A leucine near the N-terminus of the target is the landmark of this site, with the nanobody's CDR3 side chains gathered around it. The target is a yeast chorismate mutase (UniProt Q9P4D8), and the site is mostly helical, mixing hydrophobic patches with charged residues. All structures and outcomes here are computed predictions that no experiment has tested.

Target sequence: MDFMKPETVLDLGNIRDALVRMEDTIIFNFIERSQFYASPSVYKVNQFPIPNFDGSFLDWLLSQHERIHSQVRRYDAPDEVPFFPNVLEKTFLPKINYPSVLASYADEINVNKEILKIYTSEIVPGIAAGSGEQEDNLGSCAMADIECLQSLSRRIHFGRFVAEAKFISEGDKIVDLIKKRDVEGIEALITNAEVEKRILDRLLEKGRAYGTDPTLKFTQHIQSKVKPEVIVKIYKDFVIPLTKKVEVDYLLRRLEDEEDDDATQKSGGYVDRFLSSGLY

Starting nanobody: QVQLVETGGGLVQPGGSLRLSCTASGFTFSDYDMNWVRQAPGKGLEWLSDIYSEGSTGQYADSVKGRFTISRDNAKNTLYLQMNSLQPDDTAVYFCARLEYSSGMIEFDYWGQGTQVTVSS

Computed backbone of the complex, before any changes:
Amino acid sequence: MDFMKPETVLDLGNIRDALVRMEDTIIFNFIERSQFYASPSVYKVNQFPIPNFDGSFLDWLLSQHERIHSQVRRYDAPDEVPFFPNVLEKTFLPKINYPSVLASYADEINVNKEILKIYTSEIVPGIAAGSGEQEDNLGSCAMADIECLQSLSRRIHFGRFVAEAKFISEGDKIVDLIKKRDVEGIEALITNAEVEKRILDRLLEKGRAYGTDPTLKFTQHIQSKVKPEVIVKIYKDFVIPLTKKVEVDYLLRRLEDEEDDDATQKSGGYVDRFLSSGLY
Amino acid sequence: QVQLVETGGGLVQPGGSLRLSCTASGFTFSDYDMNWVRQAPGKGLEWLSDIYSEGSTGQYADSVKGRFTISRDNAKNTLYLQMNSLQPDDTAVYFCARLEYSSGMIEFDYWGQGTQVTVSS
């Protein structure tokens, strides 16, 4: 998938391949984080005397990473969504003009506050090696947390690409639900129990495979690998529901990019405009 | 209940042609993108081509581009694959599959039983 080539971005095989590869990244990141104890001090507001900052050690470290990464165009890419939009800075590098393949408001669809809350309150306790502190590894622990959060964010917000693809294919049914502001109807339309089962079954199989792969080496003396069932539960309880929330929030606003002023233009221009902007 | 039934497979000589059909029932066929996938003996699944719900052609795998043509007739609830210039390595079971964009994923949620294509002299 090349974001400079719209025909590769709305290619359904490329979208699916990206989503499937993101599963591997999340599993690997969870295994890396599982080498550390829960270390609740990492997430406790004002636990450490960080100058001119009100927040946790993780909040500070992640915000600094995002500030630096924004200067090298990371958050100019359509698939990157910041946890701390207010810390982003102008890039040093020549500007890249990515072709528009998502709706103009796509960067406003941001559930990272919810991801961060769920990660610290639910995911970390579920995957950590133990409940205690690991004071000599706080920085390494927080770096592993950042990798987990960023991979979760990318996977969940990739729901915007799935929603756009669904809108292009099934727009007439979705348009009526959007006009009615039927949140529950939209959620039902983008929900498929058989798809969810296939996601969870694949994750269980992948989690078992990573548990036996000697190339998944750990630099710490933390012994436990994440049980595959824990990864599946995290996806079922958090990743899939948040992805569906992103899809619903994206679809509810989708008509903001459309004009309903001319039946001839709407019937030809509406579909043709999206096909031209992101299709082959 | 969703049902996909492939027909039109058989034995053909190298350089020959076949046309596969996939008849759909139990759902609104015109709402779904459709795909052809094959599985050669002892190998994994190979995606071949897709077609959008309204009938415009998607993509072809490099292995079949220029030789195979996907089409559909939404009035007949039928998907087609025209296969030309067949070679022995095209020998496989050919499946049609329905594409679903839901729950933050793109999956083939229903498959046909497959039809055998054998290219042999």

Numbering is sequential along each chain and follows no antibody scheme. At the start, binder Leu99, Tyr101 and Ile106 surround that leucine, target Leu12. Binder Ser102, Ser103 and Gly104 supply hydrogen bonds, Met105 lies on a hydrophobic patch, and Glu107 pairs with target Arg16 and Arg202. Each variant is compared with its parent, the best design so far.

What does G104H/M105Y do in the middle of CDR3?

Result: Predicted affinity falls sharply. In the parent, the Gly104 backbone hydrogen-bonds to target Arg155 and Glu247, and Met105 rests against target Leu19, Val195 and Ile199. The variant has no reliable docked position, so its contacts cannot be read. The new rings may crowd the site, but neither can be blamed alone.

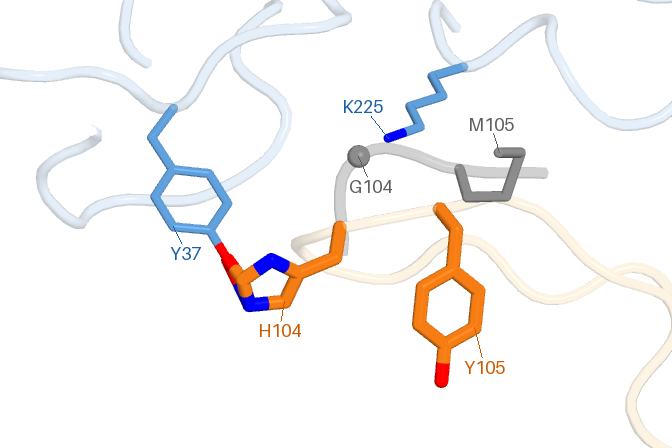
G104H/M105Y near target Tyr37 and Lys225, with the parent overlaid on the new pose; old side chains are gray, new ones orange and target residues blue. The close-ups each come from a single predicted structure, whose polar contacts are dashed; only those that persist from model to model count as bonds in the text.

How does D31Q/M105F/Y110D, spanning CDR1 and CDR3, compare?

Result: The combination is predicted to destabilize the complex severely. It removes the charge that pairs binder Asp31 with target Lys173, replaces flexible Met105 with a rigid ring, and puts an acid where Tyr110 grazes target Arg198. No dependable pose emerges, and the three effects cannot be separated.

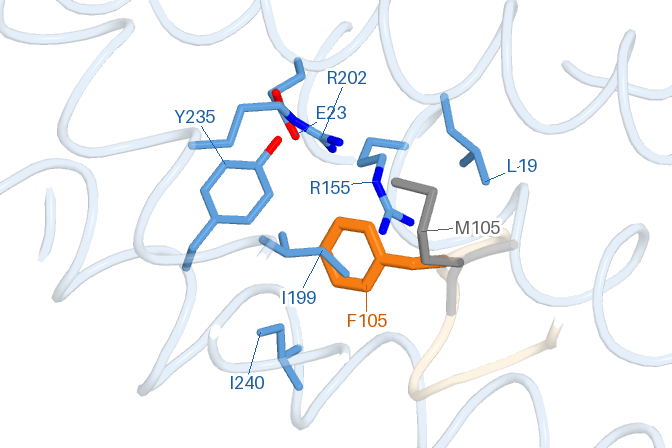
M105F among target Leu19, Glu23, Arg155, Ile199, Arg202, Tyr235 and Ile240.

What follows from larger side chains in CDR2 and CDR3, with Y52W/S103H/G104Y?

Result: A large loss of affinity is expected, and the binder's placement becomes uncertain. Binder Tyr52 has no steady partner in this parent, but Ser103 hydrogen-bonds to target Glu196 and the backbones of Ile190 and Asn192. Rings at 103 and 104 could disrupt this close polar fit, although Y52W may also contribute.

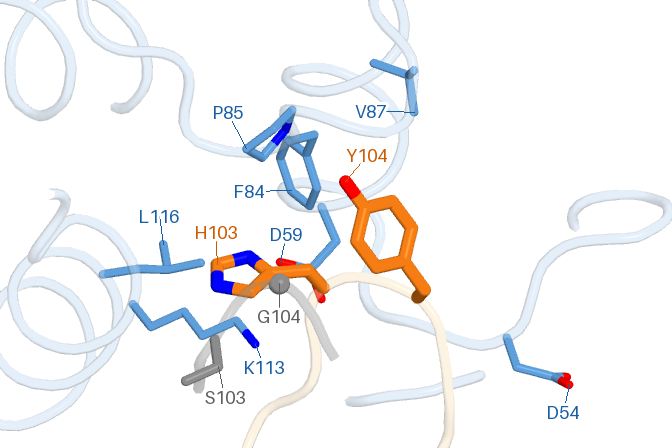
S103H/G104Y with the parent overlaid on the new pose, near target residues including Asp54, Phe84 and Lys113.

How does the binder respond to Q59T/L99I/M105W, in CDR2 and CDR3?

Result: Predicted affinity rises, and this variant becomes the parent. Trp105 keeps the methionine's contacts with target Leu19, Val195 and Ile199 and also reaches Val20 and Arg202. Ile99 still touches target Leu12, while Thr59 meets target Val271 where glutamine had no stable contact. Elsewhere, binder Trp47 and Asp50 gain packing, and Glu100 loses its salt bridge to target Lys166. The broad indole plausibly covers the hydrophobic patch more fully, but the gain belongs to the three changes together.

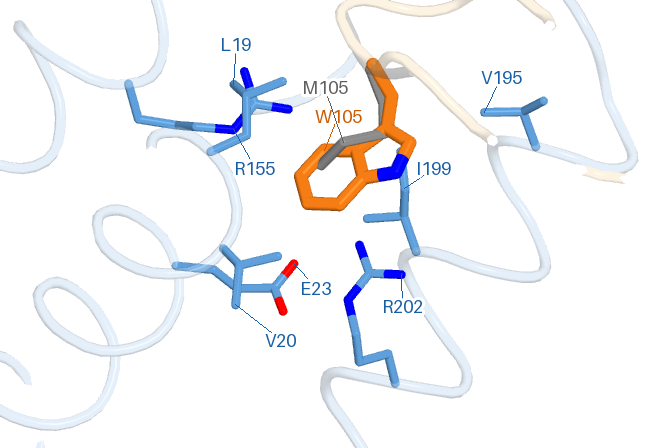
M105W with target Leu19, Val20, Glu23, Arg155, Val195, Ile199 and Arg202.

What does Y52W do by itself in CDR2?

Result: This change is expected to reduce affinity greatly. In the current parent, Tyr52 lies against target Ile168 and Ser169, whereas the tryptophan variant cannot be placed with confidence. Both residues are aromatic, so the indole's greater width or the missing hydroxyl may be responsible.

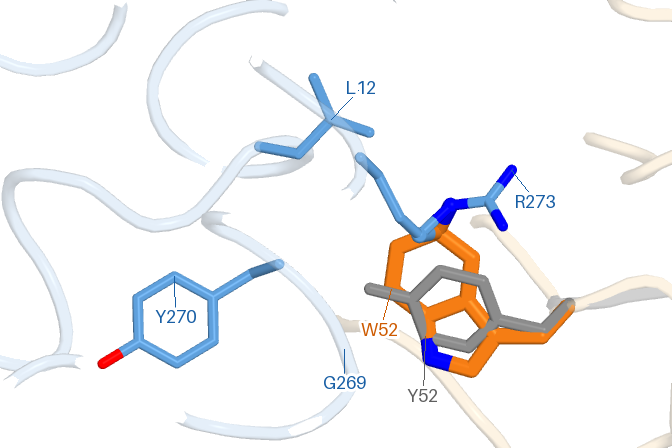
Y52W with the parent overlaid on the new pose, showing target Leu12, Gly269, Tyr270 and Arg273.

What happens when CDR3 takes the single change G104Q?

Result: Predicted affinity drops steeply. The parent's Gly104 bonds through its backbone to target Arg155 and Glu247, and with glutamine no trustworthy complex is modelled. Such a close approach probably leaves little room for a side chain, or needs a backbone shape that glycine adopts most easily.

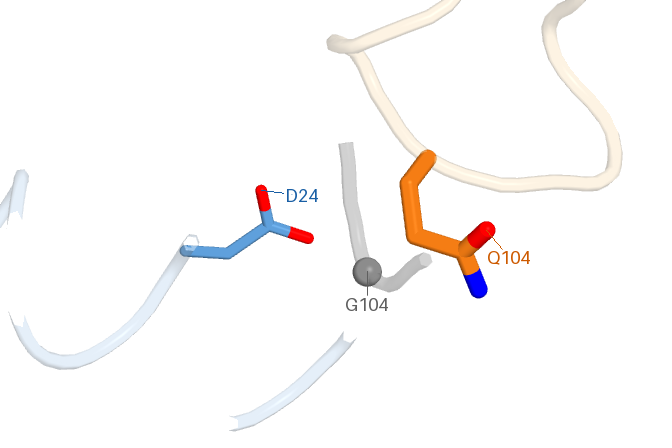
G104Q near target Asp24, with the parent superimposed on the new pose.

How does D31Q, exchanging an acid for an amide in CDR1, fare?

Result: It probably reduces predicted affinity, and the parent stays. Asp31 only brushes target Lys173 in this parent, and Gln31 has no lasting contact. Binder Tyr52 and Glu100 gain hydrogen bonds to target Arg273 and Asn192, respectively, while Trp47 leaves target Asp11. Losing a loose attraction to the lysine could explain a decline, but the contacts are mixed.

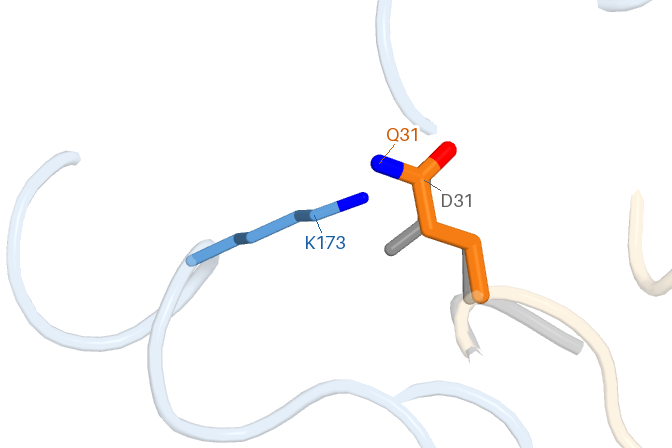
D31Q beside target Lys173.

What about replacing an acid in CDR2, with D50T?

Result: The change is predicted to stabilize the complex and is carried forward. Both Asp50 and Thr50 sit against target Leu12, so the contacts alone do not explain the gain. A likely reason is that holding a carboxylate against leucine strips away its water, a cost that is lower for neutral threonine with its methyl group.

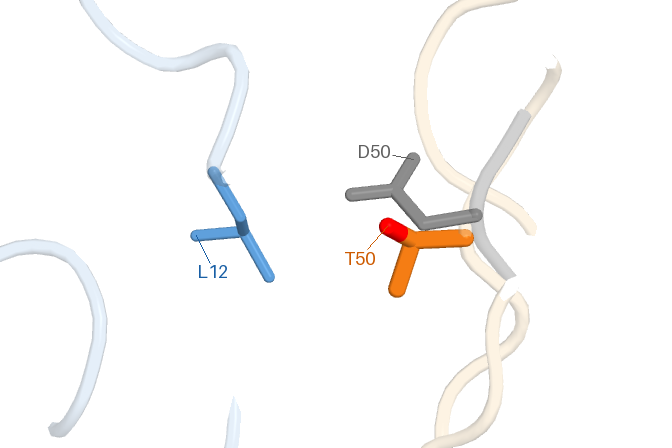
D50T beside target Leu12.

What is the effect of a branched aliphatic side chain in CDR2, with Y52I?

Result: Predicted affinity falls. Ile52 does not keep the tyrosine's contacts with target Ile168 and Ser169. Binder Ile99 and Ile106 also come away from target Leu12, and Ile106 loses its backbone hydrogen bond to target Arg16. New contacts, from binder Trp47 to Leu12 and from CDR2 to the target's C-terminal end, apparently do not compensate.

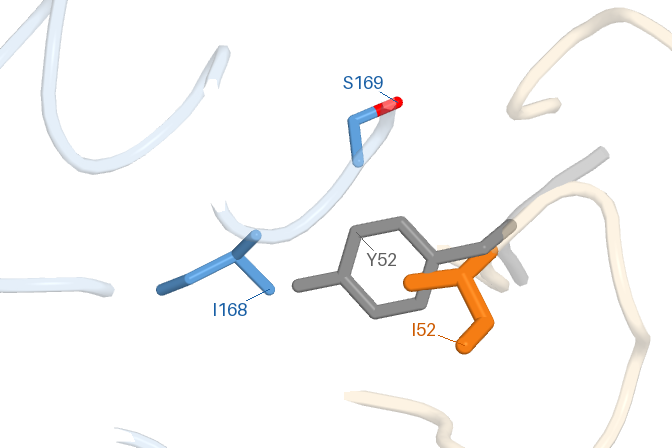
Y52I with target Ile168 and Ser169.

How does G104Y behave as the only change?

Result: Strong destabilization is predicted, with no credible binding pose. The glycine's backbone bonds to target Arg155 and Glu247 are again at stake. Since flexible glutamine and aromatic tyrosine fare alike, the trouble seems to lie in adding a side chain here, although small ones are untested.

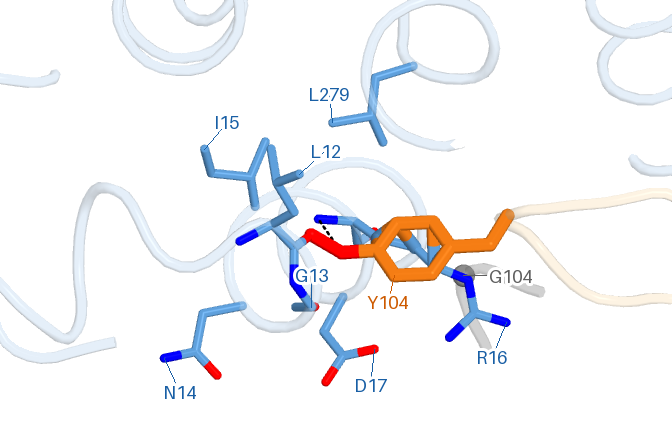
G104Y with the parent overlaid on the new pose, showing target Leu12 through Asp17 and Leu279.

What does replacing a glycine in CDR2, with G58I, bring?

Result: It is expected to enhance affinity greatly, and the variant becomes the parent. Neither Gly58 nor Ile58 touches the target steadily, so the effect appears indirect. Binder Thr50 gains a hydrogen bond to the backbone of target Leu12, Asp33 settles against that leucine, and framework Trp47 reaches target Asp17. Some CDR3 contacts lapse, including that of Trp105 with target Val195. Isoleucine favors an extended backbone and may stiffen the strand leaving CDR2, positioning its neighbors better.

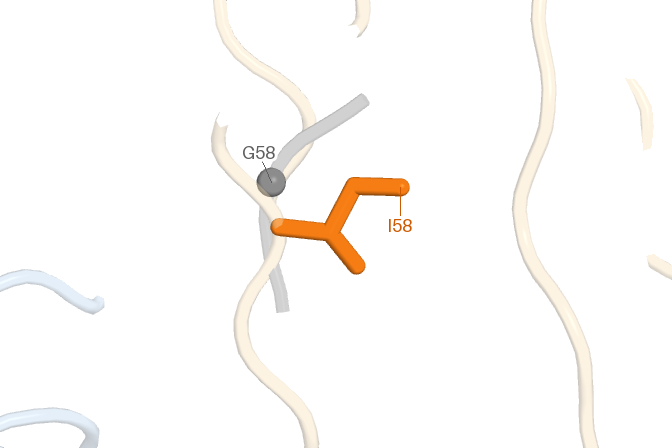
G58I, with no target residue near enough to be drawn.

Where does Y52W/W105I/Y110E, across CDR2 and CDR3, lead?

Result: Predicted affinity falls far below the parent's, and no convincing pose remains. Binder Tyr52 now hydrogen-bonds to the backbone of target Leu10 and nestles among Leu12, Ala165, Ile168 and Ser169. Trp105 spans target Leu19, Val20, Glu23, Ile199 and Arg202, a surface isoleucine is unlikely to cover, while Tyr110 has no regular partner. Y52W is already damaging alone in an earlier parent, so the cost of the other changes is unknown.

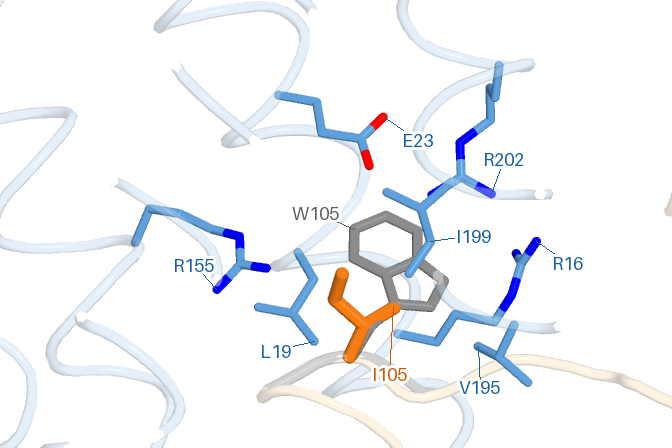
W105I with target Arg16, Leu19, Glu23, Arg155, Val195, Ile199 and Arg202.

How does a small polar side chain in CDR2 compare, with Y52T?

Result: This change is predicted to destabilize the complex markedly. Thr52 only skims target Ile168, giving up the ring's packing and the hydrogen bond to target Leu10. Binder Asp33 and Trp47 lose their hold on target Leu12 and Asp17, respectively, although Glu100 regains its salt bridge to target Lys166. Threonine has a hydroxyl but seems too short to stand in for tyrosine.

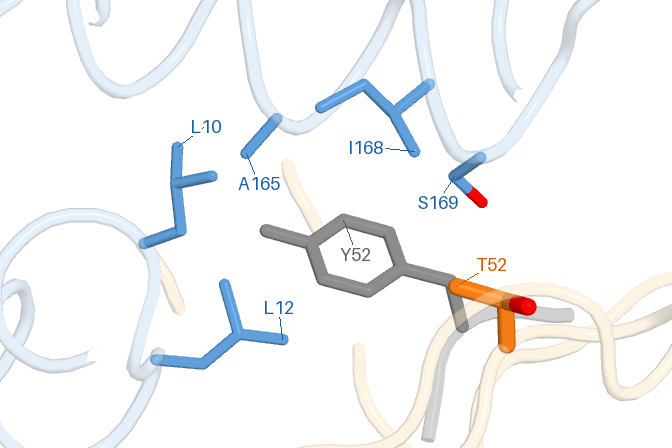
Y52T with target Leu10, Leu12, Ala165, Ile168 and Ser169.

What does an imidazole in CDR3 do, with S102H?

Result: Affinity is expected to fall substantially. Ser102 hydrogen-bonds to the backbone of target Asn192 and touches Val195. His102 instead bonds to target Lys166 and the Leu189 backbone, lying along Ile190, Thr191 and Asn192. Binder Tyr101 gains hydrogen bonds, while Glu100 loses its contacts with target Asn192 and Val195. These exchanges do not readily explain so large a loss; the ring may strain the loop.

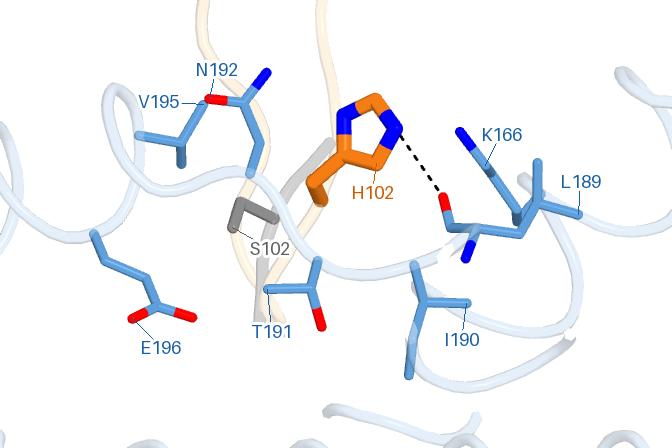
S102H with target Lys166, Leu189 through Asn192, Val195 and Glu196.

The best design overall is the G58I variant, which carries D50T/G58I/Q59T/L99I/M105W and has a far higher predicted affinity than the start.

Its sequence: QVQLVETGGGLVQPGGSLRLSCTASGFTFSDYDMNWVRQAPGKGLEWLSTIYSEGSTITYADSVKGRFTISRDNAKNTLYLQMNSLQPDDTAVYFCARIEYSSGWIEFDYWGQGTQVTVSS

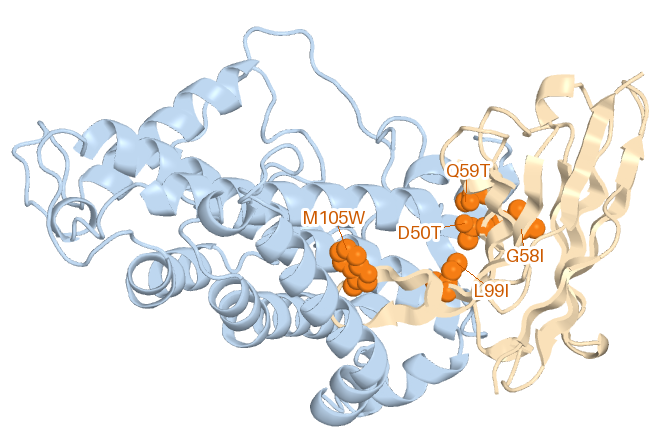
The whole final complex, with the target pale blue, the binder pale orange and side chains that differ from the start as orange spheres.

The predictions favor a binder that encloses target Leu12 with mostly uncharged side chains: Thr50, Tyr52, Ile99, Tyr101, Ile106 and Phe108. At binder position 52 they prefer tyrosine, which offers both ring packing and a hydroxyl, over tryptophan, isoleucine or threonine. Isoleucine is favored at 58, apparently as structural support. At 105, tryptophan covers the target patch around Leu19, Val20 and Ile199, although no variant isolates its contribution.

Around this core, the favored design keeps Gly104 for its backbone bonds to target Arg155 and Glu247, serines at 102 and 103 along target Ile190 to Glu196, and Glu107 paired with target Arg16 and Arg202. An acid at 31, facing target Lys173, is probably worth keeping. The predictions argue against bulky side chains at 102 and 104, against replacing Tyr52, and against taking new hydrogen bonds alone as a sign of a better design.